Engineer: The starting design is an 87-residue minibinder against the Rpn6 N-terminal domain-containing protein of the Arachis 26S proteasome. How does it sit?

Target: MDLSFSCPAAKIPRTSALQIALCKEMVVEVRLAALLTENKEFSEALTLLSSSVKEVRRLDDKLLLVDIELLESKLHFSLRNLPKAKVALTAARTAANAIYVPPAQQGAIDLQSGLLHAEEKD

Starting design: GISKKEFLRKNGKLIKKADKLFEKLTEVEEEIAELAEEEPDDEEEEEEIQAEIRAKIAEMISLIREMRKIRKKLRKLQKEYKKQKKQ

Computed backbone of the complex, before any changes:
Amino acid sequence: MDLSFSCPAAKIPRTSALQIALCKEMVVEVRLAALLTENKEFSEALTLLSSSVKEVRRLDDKLLLVDIELLESKLHFSLRNLPKAKVALTAARTAANAIYVPPAQQGAIDLQSGLLHAEEKD
Amino acid sequence: GISKKEFLRKNGKLIKKADKLFEKLTEVEEEIAELAEEEPDDEEEEEEIQAEIRAKIAEMISLIREMRKIRKKLRKLQKEYKKQKKQ
């Protein structure tokens, strides 16, 4: 399978080879974190993402940042850390408001928000 | 200090290393996808598939650690060169 990642940094003219390599690495790290999440390795996934978040912010890749922060929110939710889940969701929404996100991604943000709201009422 | 020629050489060497690791990472990820699509006939075959997936996840983690080392070297190299250039 050709991993033709749609890397936003690669779409910017005159983007350096270093930035492209970092963007590719971040996408793979997010996908691995998602795979770890499917295998219920929540703490390992969070450890991987904590470094990835810092690098994605340095790249100013808001589309990828939405993906990462939303995944972080889901992971903290799974670990029953509602305050951190809310912080991550807020970061995802803030990044999403700065750009156009696909409707499916906006829906995922809204779904997570609803889950957090429902859990707080308990 | 580091010259422009030496910077370009070191930077290019590290990028080539990162690209090679990325190619291996994508290869391993594809292998996991293929394993995940298999339909095991019994519990023994399912466990064999899952064990192989776990082993490949560990391989991906190791490759990512190597990529992170290269990323740190690249950032340090770029920072040193920019500092020199602005003096």

Analyst: All structures and binding effects here are computed, and none is measured. Two binder helices lie against a largely helical site. On helix 1, I15, F22, L25 and I32 cover a strip of the target running from A17 through V28 to L35. On helix 2, I57, M60, I64 and L74 rest on target leucines. Salt bridges join binder E29 to target R31, and binder R68, R71 and R75 to target E29, E25 and E55, respectively.

Engineer: What does R54D do to predicted affinity?

Analyst: It falls. R54, on binder helix 2, has no stable contact with the target, yet the aspartate mutant cannot be placed on it with confidence. The contacts don't explain why, and the starting design remains the working design.

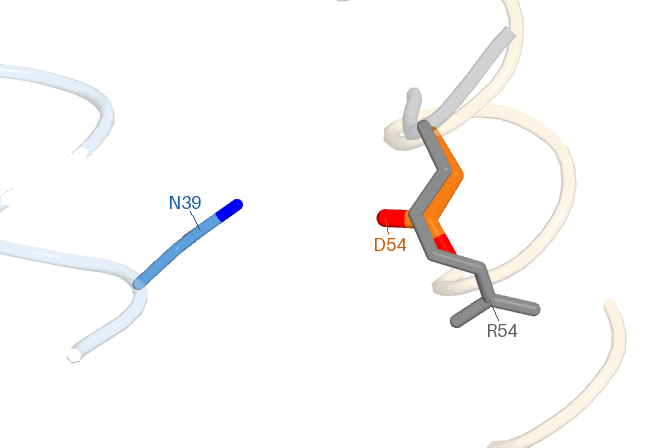
R54D near target N39, with the old side chain gray, the new one orange and target residues blue. In every panel, a dashed line is a polar contact in that particular model; some don't hold up in repeat predictions, and the text doesn't count them.

Engineer: How does T26Y bind compared with the working design?

Analyst: About as tightly, by prediction. T26 on helix 1 makes no lasting contact, and tyrosine only grazes target V28, apparently too little to matter. Threonine stays.

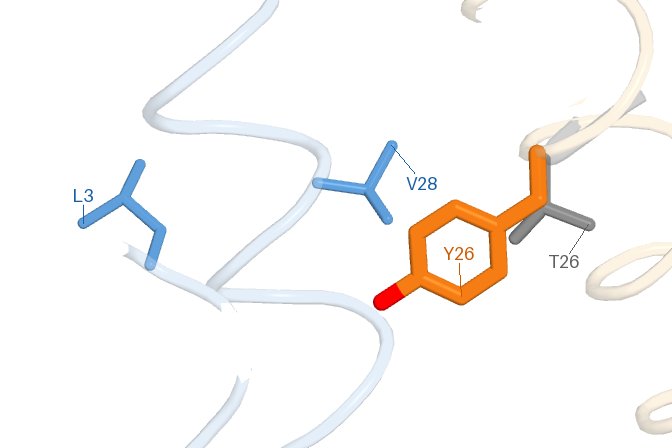
T26Y with target L3 and V28.

Engineer: Would F22Y/I61R outcompete the working design?

Analyst: Plausibly yes, and by a wide predicted margin. On helix 1, Y22 lies against target K24 and V28 as phenylalanine did. On helix 2, I61 only brushed target L32 and E44, whereas arginine forms a salt bridge with E44. Binder R68 also gains a salt bridge to target E25 and a hydrogen bond to S51. Pairing with the acid is an appealing explanation, but neither swap is tested alone. Both enter the working design.

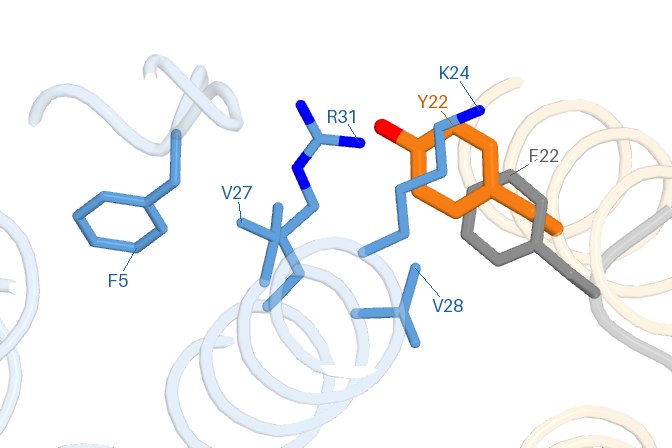
F22Y with target F5, K24, V27, V28 and R31.

Engineer: How is binding affected by Y22K?

Analyst: Very negatively, in the prediction. Lysine keeps contact with target V28 but loses K24, and new contacts from binder N11 and I15 don't compensate. A ring can cover the hydrocarbon stem of target K24, while lysine offers less surface and brings a like charge. That probably favors tyrosine, which stays.

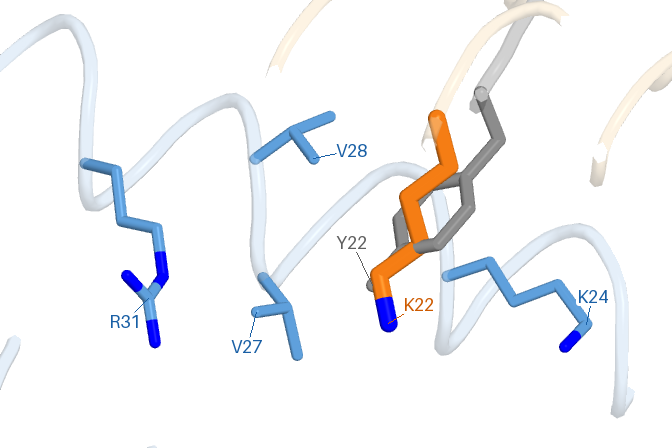
Y22K with target K24, V27, V28 and R31.

Engineer: Is R68S/R75Q a stronger or a weaker candidate?

Analyst: Weaker, the prediction suggests. On helix 2, R68 forms salt bridges with target E25 and E29 and a hydrogen bond with S51; serine manages only a hydrogen bond to E25. Q75 rests on target L18, giving up arginine's salt bridge to E55. Losing positive charge over these acids may be the cost, though this mutant can't divide the blame. Both arginines stay.

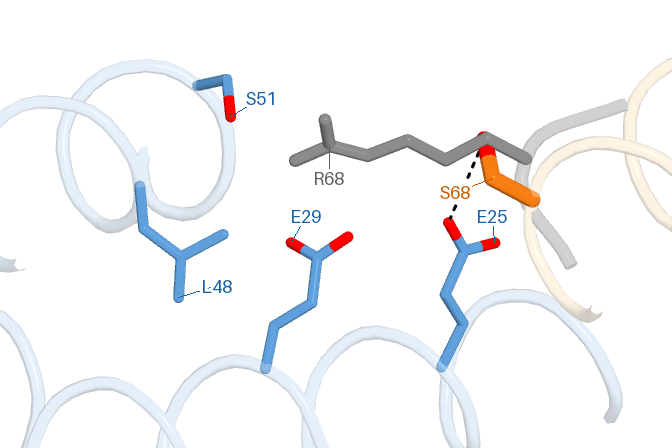
R68S with target E25, E29, L48 and S51.

Engineer: Is D19Q better, worse or the same for binding?

Analyst: Far worse, as modelled. D19 on helix 1 forms a salt bridge with target K24, and glutamine reduces that to a hydrogen bond. The charge itself seems to matter, so aspartate is kept.

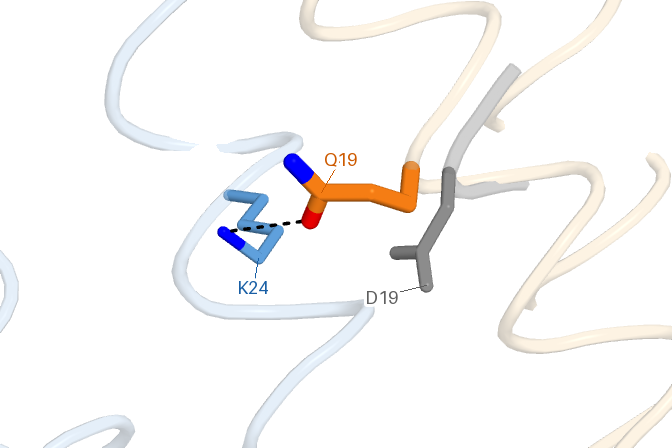
D19Q with target K24.

Engineer: How does predicted affinity change with R75W?

Analyst: It holds steady. Binder R75 pairs with target E55 but also sits near the like charge of R58. Tryptophan leaves both and lies against target L18, while binder R68 loses its hydrogen bond to S51. Gains and losses may cancel. R75 stays, but its bridge looks dispensable, which hints that R68S was the costlier swap in the earlier pair.

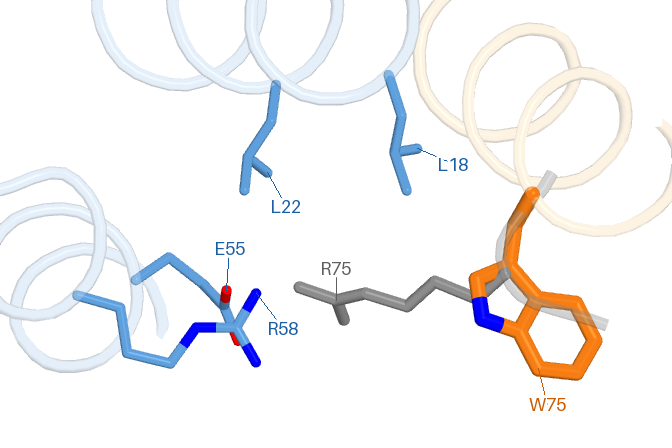
R75W with target L18, L22, E55 and R58.

Engineer: How does R71W bind relative to the working design?

Analyst: Much more weakly, by prediction. R71 on helix 2 lies along target L22 and E25, with salt bridges to E25 and E55. Tryptophan gives those bridges up and contacts target L18, A21 and L22. The lost charge or the bulky, rigid ring could be responsible. The swap is dropped.

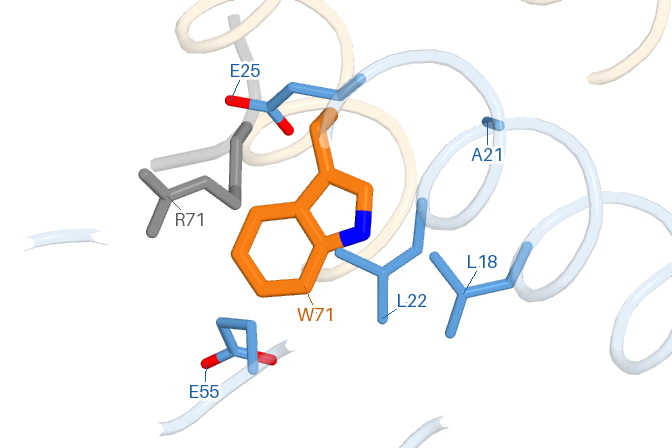
R71W with target L18, A21, L22, E25 and E55.

Engineer: Would R71I beat the working design for the target?

Analyst: Yes, the prediction says it plausibly would. Isoleucine also gives up the bridges, but nestles against target A21, L22 and E25. Binder I57 gains contact with target N39, and binder R75 with target L22. This patch seems to suit a compact nonpolar side chain, so tryptophan's trouble was more likely size or shape than lost charge. R71I joins the working design.

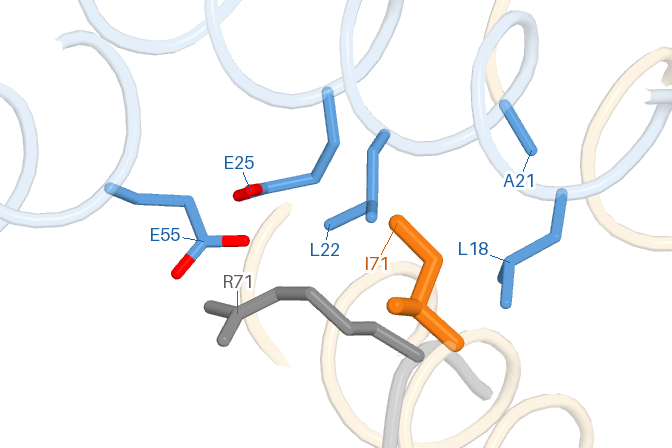
R71I with target L18, A21, L22, E25 and E55.

Engineer: What does Q50L/R61H do to binding?

Analyst: It hurts predicted binding badly. Q50 on helix 2 only skims target N39, and leucine makes no consistent contact. R61 here forms salt bridges with target E41 and E44; histidine touches target L32 and E44 and keeps just a hydrogen bond to the latter. Being shorter and mostly neutral, histidine is the likelier culprit, though the swaps aren't separated. Neither is kept.

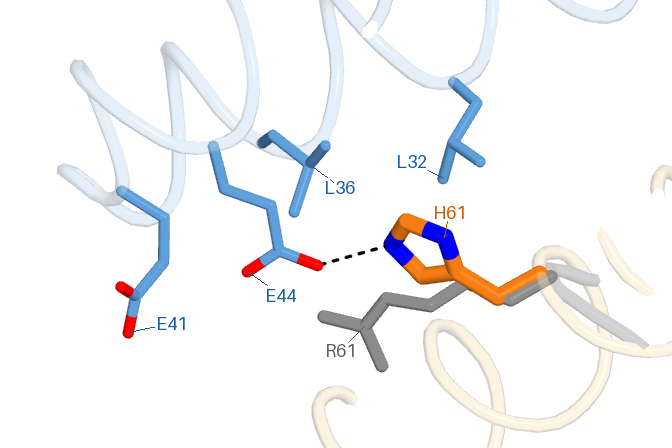
R61H with target L32, L36, E41 and E44.

Engineer: Does M60A make a stronger or a weaker candidate?

Analyst: Neither; it seems equivalent in the prediction. M60 on helix 2 covers target L32 and L35, while alanine reaches only L32. Binder E29 trades its salt bridge with target R31 for contact with L35 and a hydrogen bond to the L32 backbone. Binder Q50 gains a hydrogen bond to target N39 as binder I57 leaves it. These shifts may offset the smaller side chain. Methionine stays.

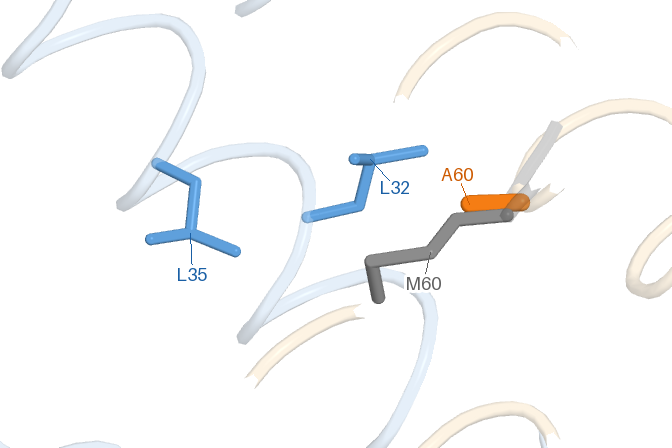
M60A with target L32 and L35.

Engineer: Is I71E better, worse or the same?

Analyst: It is predicted to be far worse. Glutamate still touches target L22, but loses isoleucine's fit against A21 and E25 and puts a negative charge near E25. Binder R75 loses target L22 too. Repulsion and poorer packing probably both contribute, so isoleucine stays.

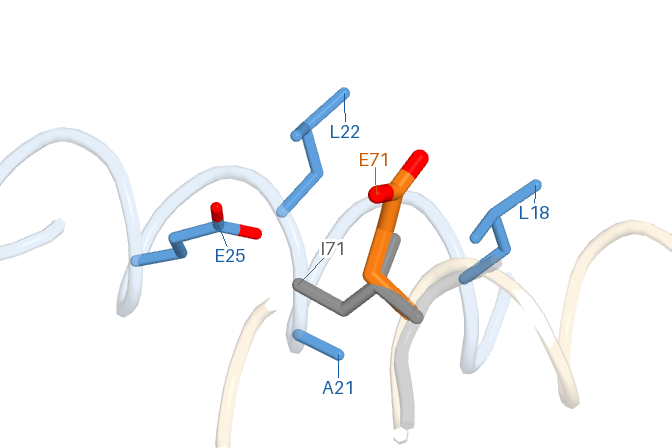
I71E with target L18, A21, L22 and E25.

Engineer: What happens to predicted affinity with M67L?

Analyst: It is essentially unchanged. M67 on helix 2 touches target K24 and E25, and leucine keeps only E25. Either nonpolar side chain seems adequate, and methionine remains.

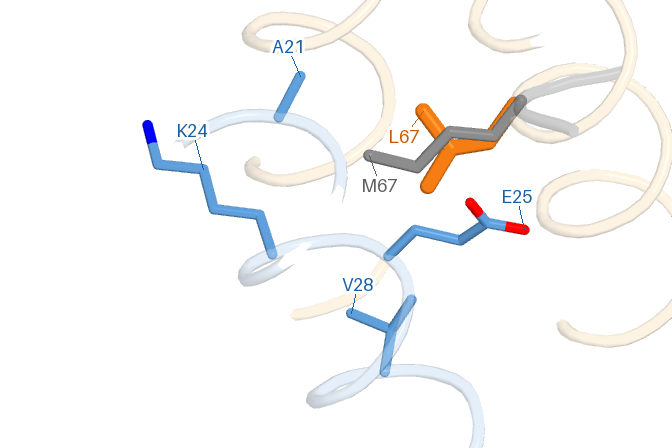
M67L with target A21, K24, E25 and V28.

Engineer: How does I15V compare with the working design?

Analyst: It is expected to bind about as well. I15 on helix 1 rests on target A17, which the shorter valine hardly reaches. That contact at the edge of the site probably contributes little. The swap isn't adopted.

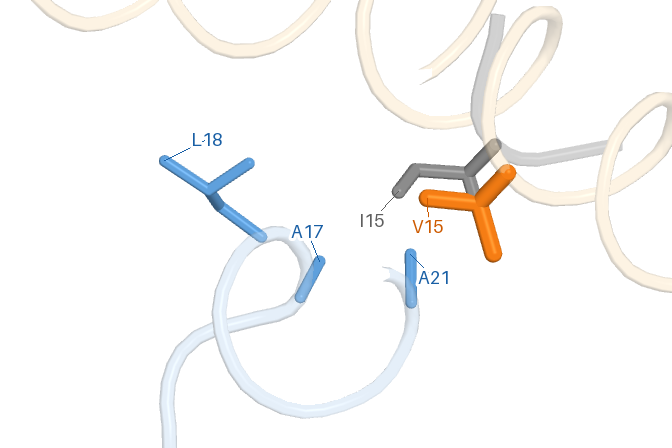
I15V with target A17, L18 and A21.

Engineer: Would I64N outcompete the working design?

Analyst: Plausibly not; they are modelled as evenly matched. I64 on helix 2 meets target V28, E29 and L32, and asparagine retains only L32. Binder R61 picks up contact with that leucine, which may compensate, but the contacts don't fully explain the tolerance. Isoleucine stays.

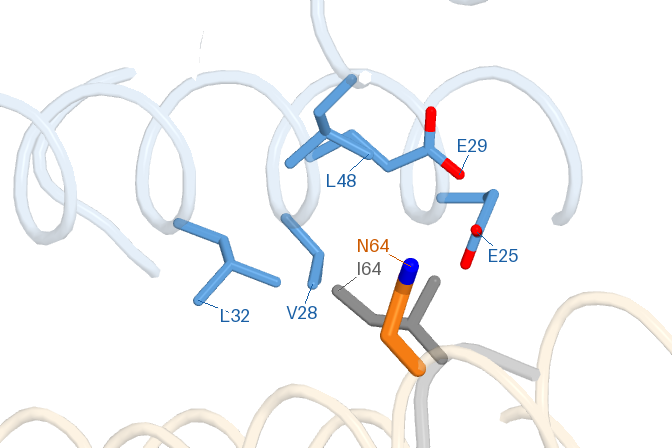
I64N with target E25, V28, E29, L32 and L48.

Engineer: How is binding affected by A18V?

Analyst: Positively, according to the prediction. A18 on helix 1 has no stable contact, while valine reaches target A21. Binder M67 also shifts from target K24 to V28. The extra methyl groups likely fill a small gap over the target's alanine. A18V enters the working design.

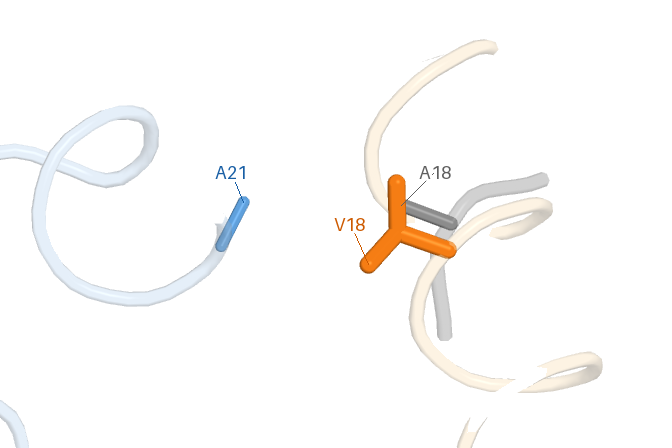
A18V with target A21.

Engineer: Is R54D/M67L a stronger or a weaker candidate?

Analyst: Neither, as the predictions look equivalent. Binder R54 now brushes target N39; aspartate forms a hydrogen bond to it but sits near the like charge of target E41. Binder Q50 also gains a hydrogen bond to N39. L67 keeps target E25 and loses methionine's contact with V28. R54D alone was unfavorable in the starting design, so its effect appears to depend on the surrounding sequence. Neither swap is kept.

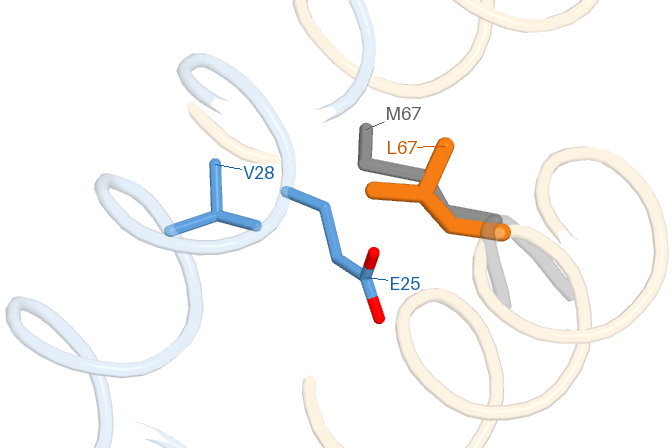
M67L with target E25 and V28.

Engineer: Which design comes out best overall?

Analyst: The one carrying A18V/F22Y/I61R/R71I. Its interface is modelled with confidence, and it is predicted to bind far better than the starting design.

Final design: GISKKEFLRKNGKLIKKVDKLYEKLTEVEEEIAELAEEEPDDEEEEEEIQAEIRAKIAEMRSLIREMRKIIKKLRKLQKEYKKQKKQ

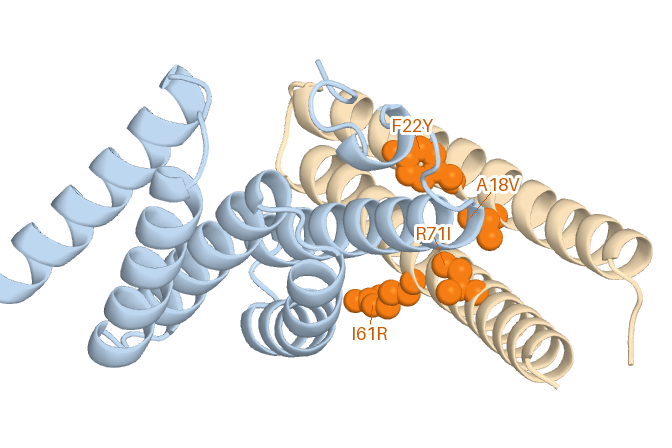
The whole final complex, with the target pale blue, the binder pale orange and side chains that differ from the start as orange spheres.

Engineer: What does this target want from a binder?

Analyst: The predictions favor close nonpolar packing flanked by matched charges. For packing, they favor an aromatic ring at binder position 22 over target K24 and V28, valine at 18 against target A21, and isoleucine at 71 against target L22 and E25. For charge, they favor aspartate at binder position 19 facing target K24. Arginine also looks preferable at 61, facing target E41 and E44, and at 68, facing target E29, though that evidence comes from paired swaps.

Binder positions 15, 26, 60, 64, 67 and 75 each tolerate the single swap tried, without predicted gain. The predictions argue against lysine at 22, a neutral amide at 19, an acid or a bulky ring at 71, and probably against giving up the positive charge at 61 or 68.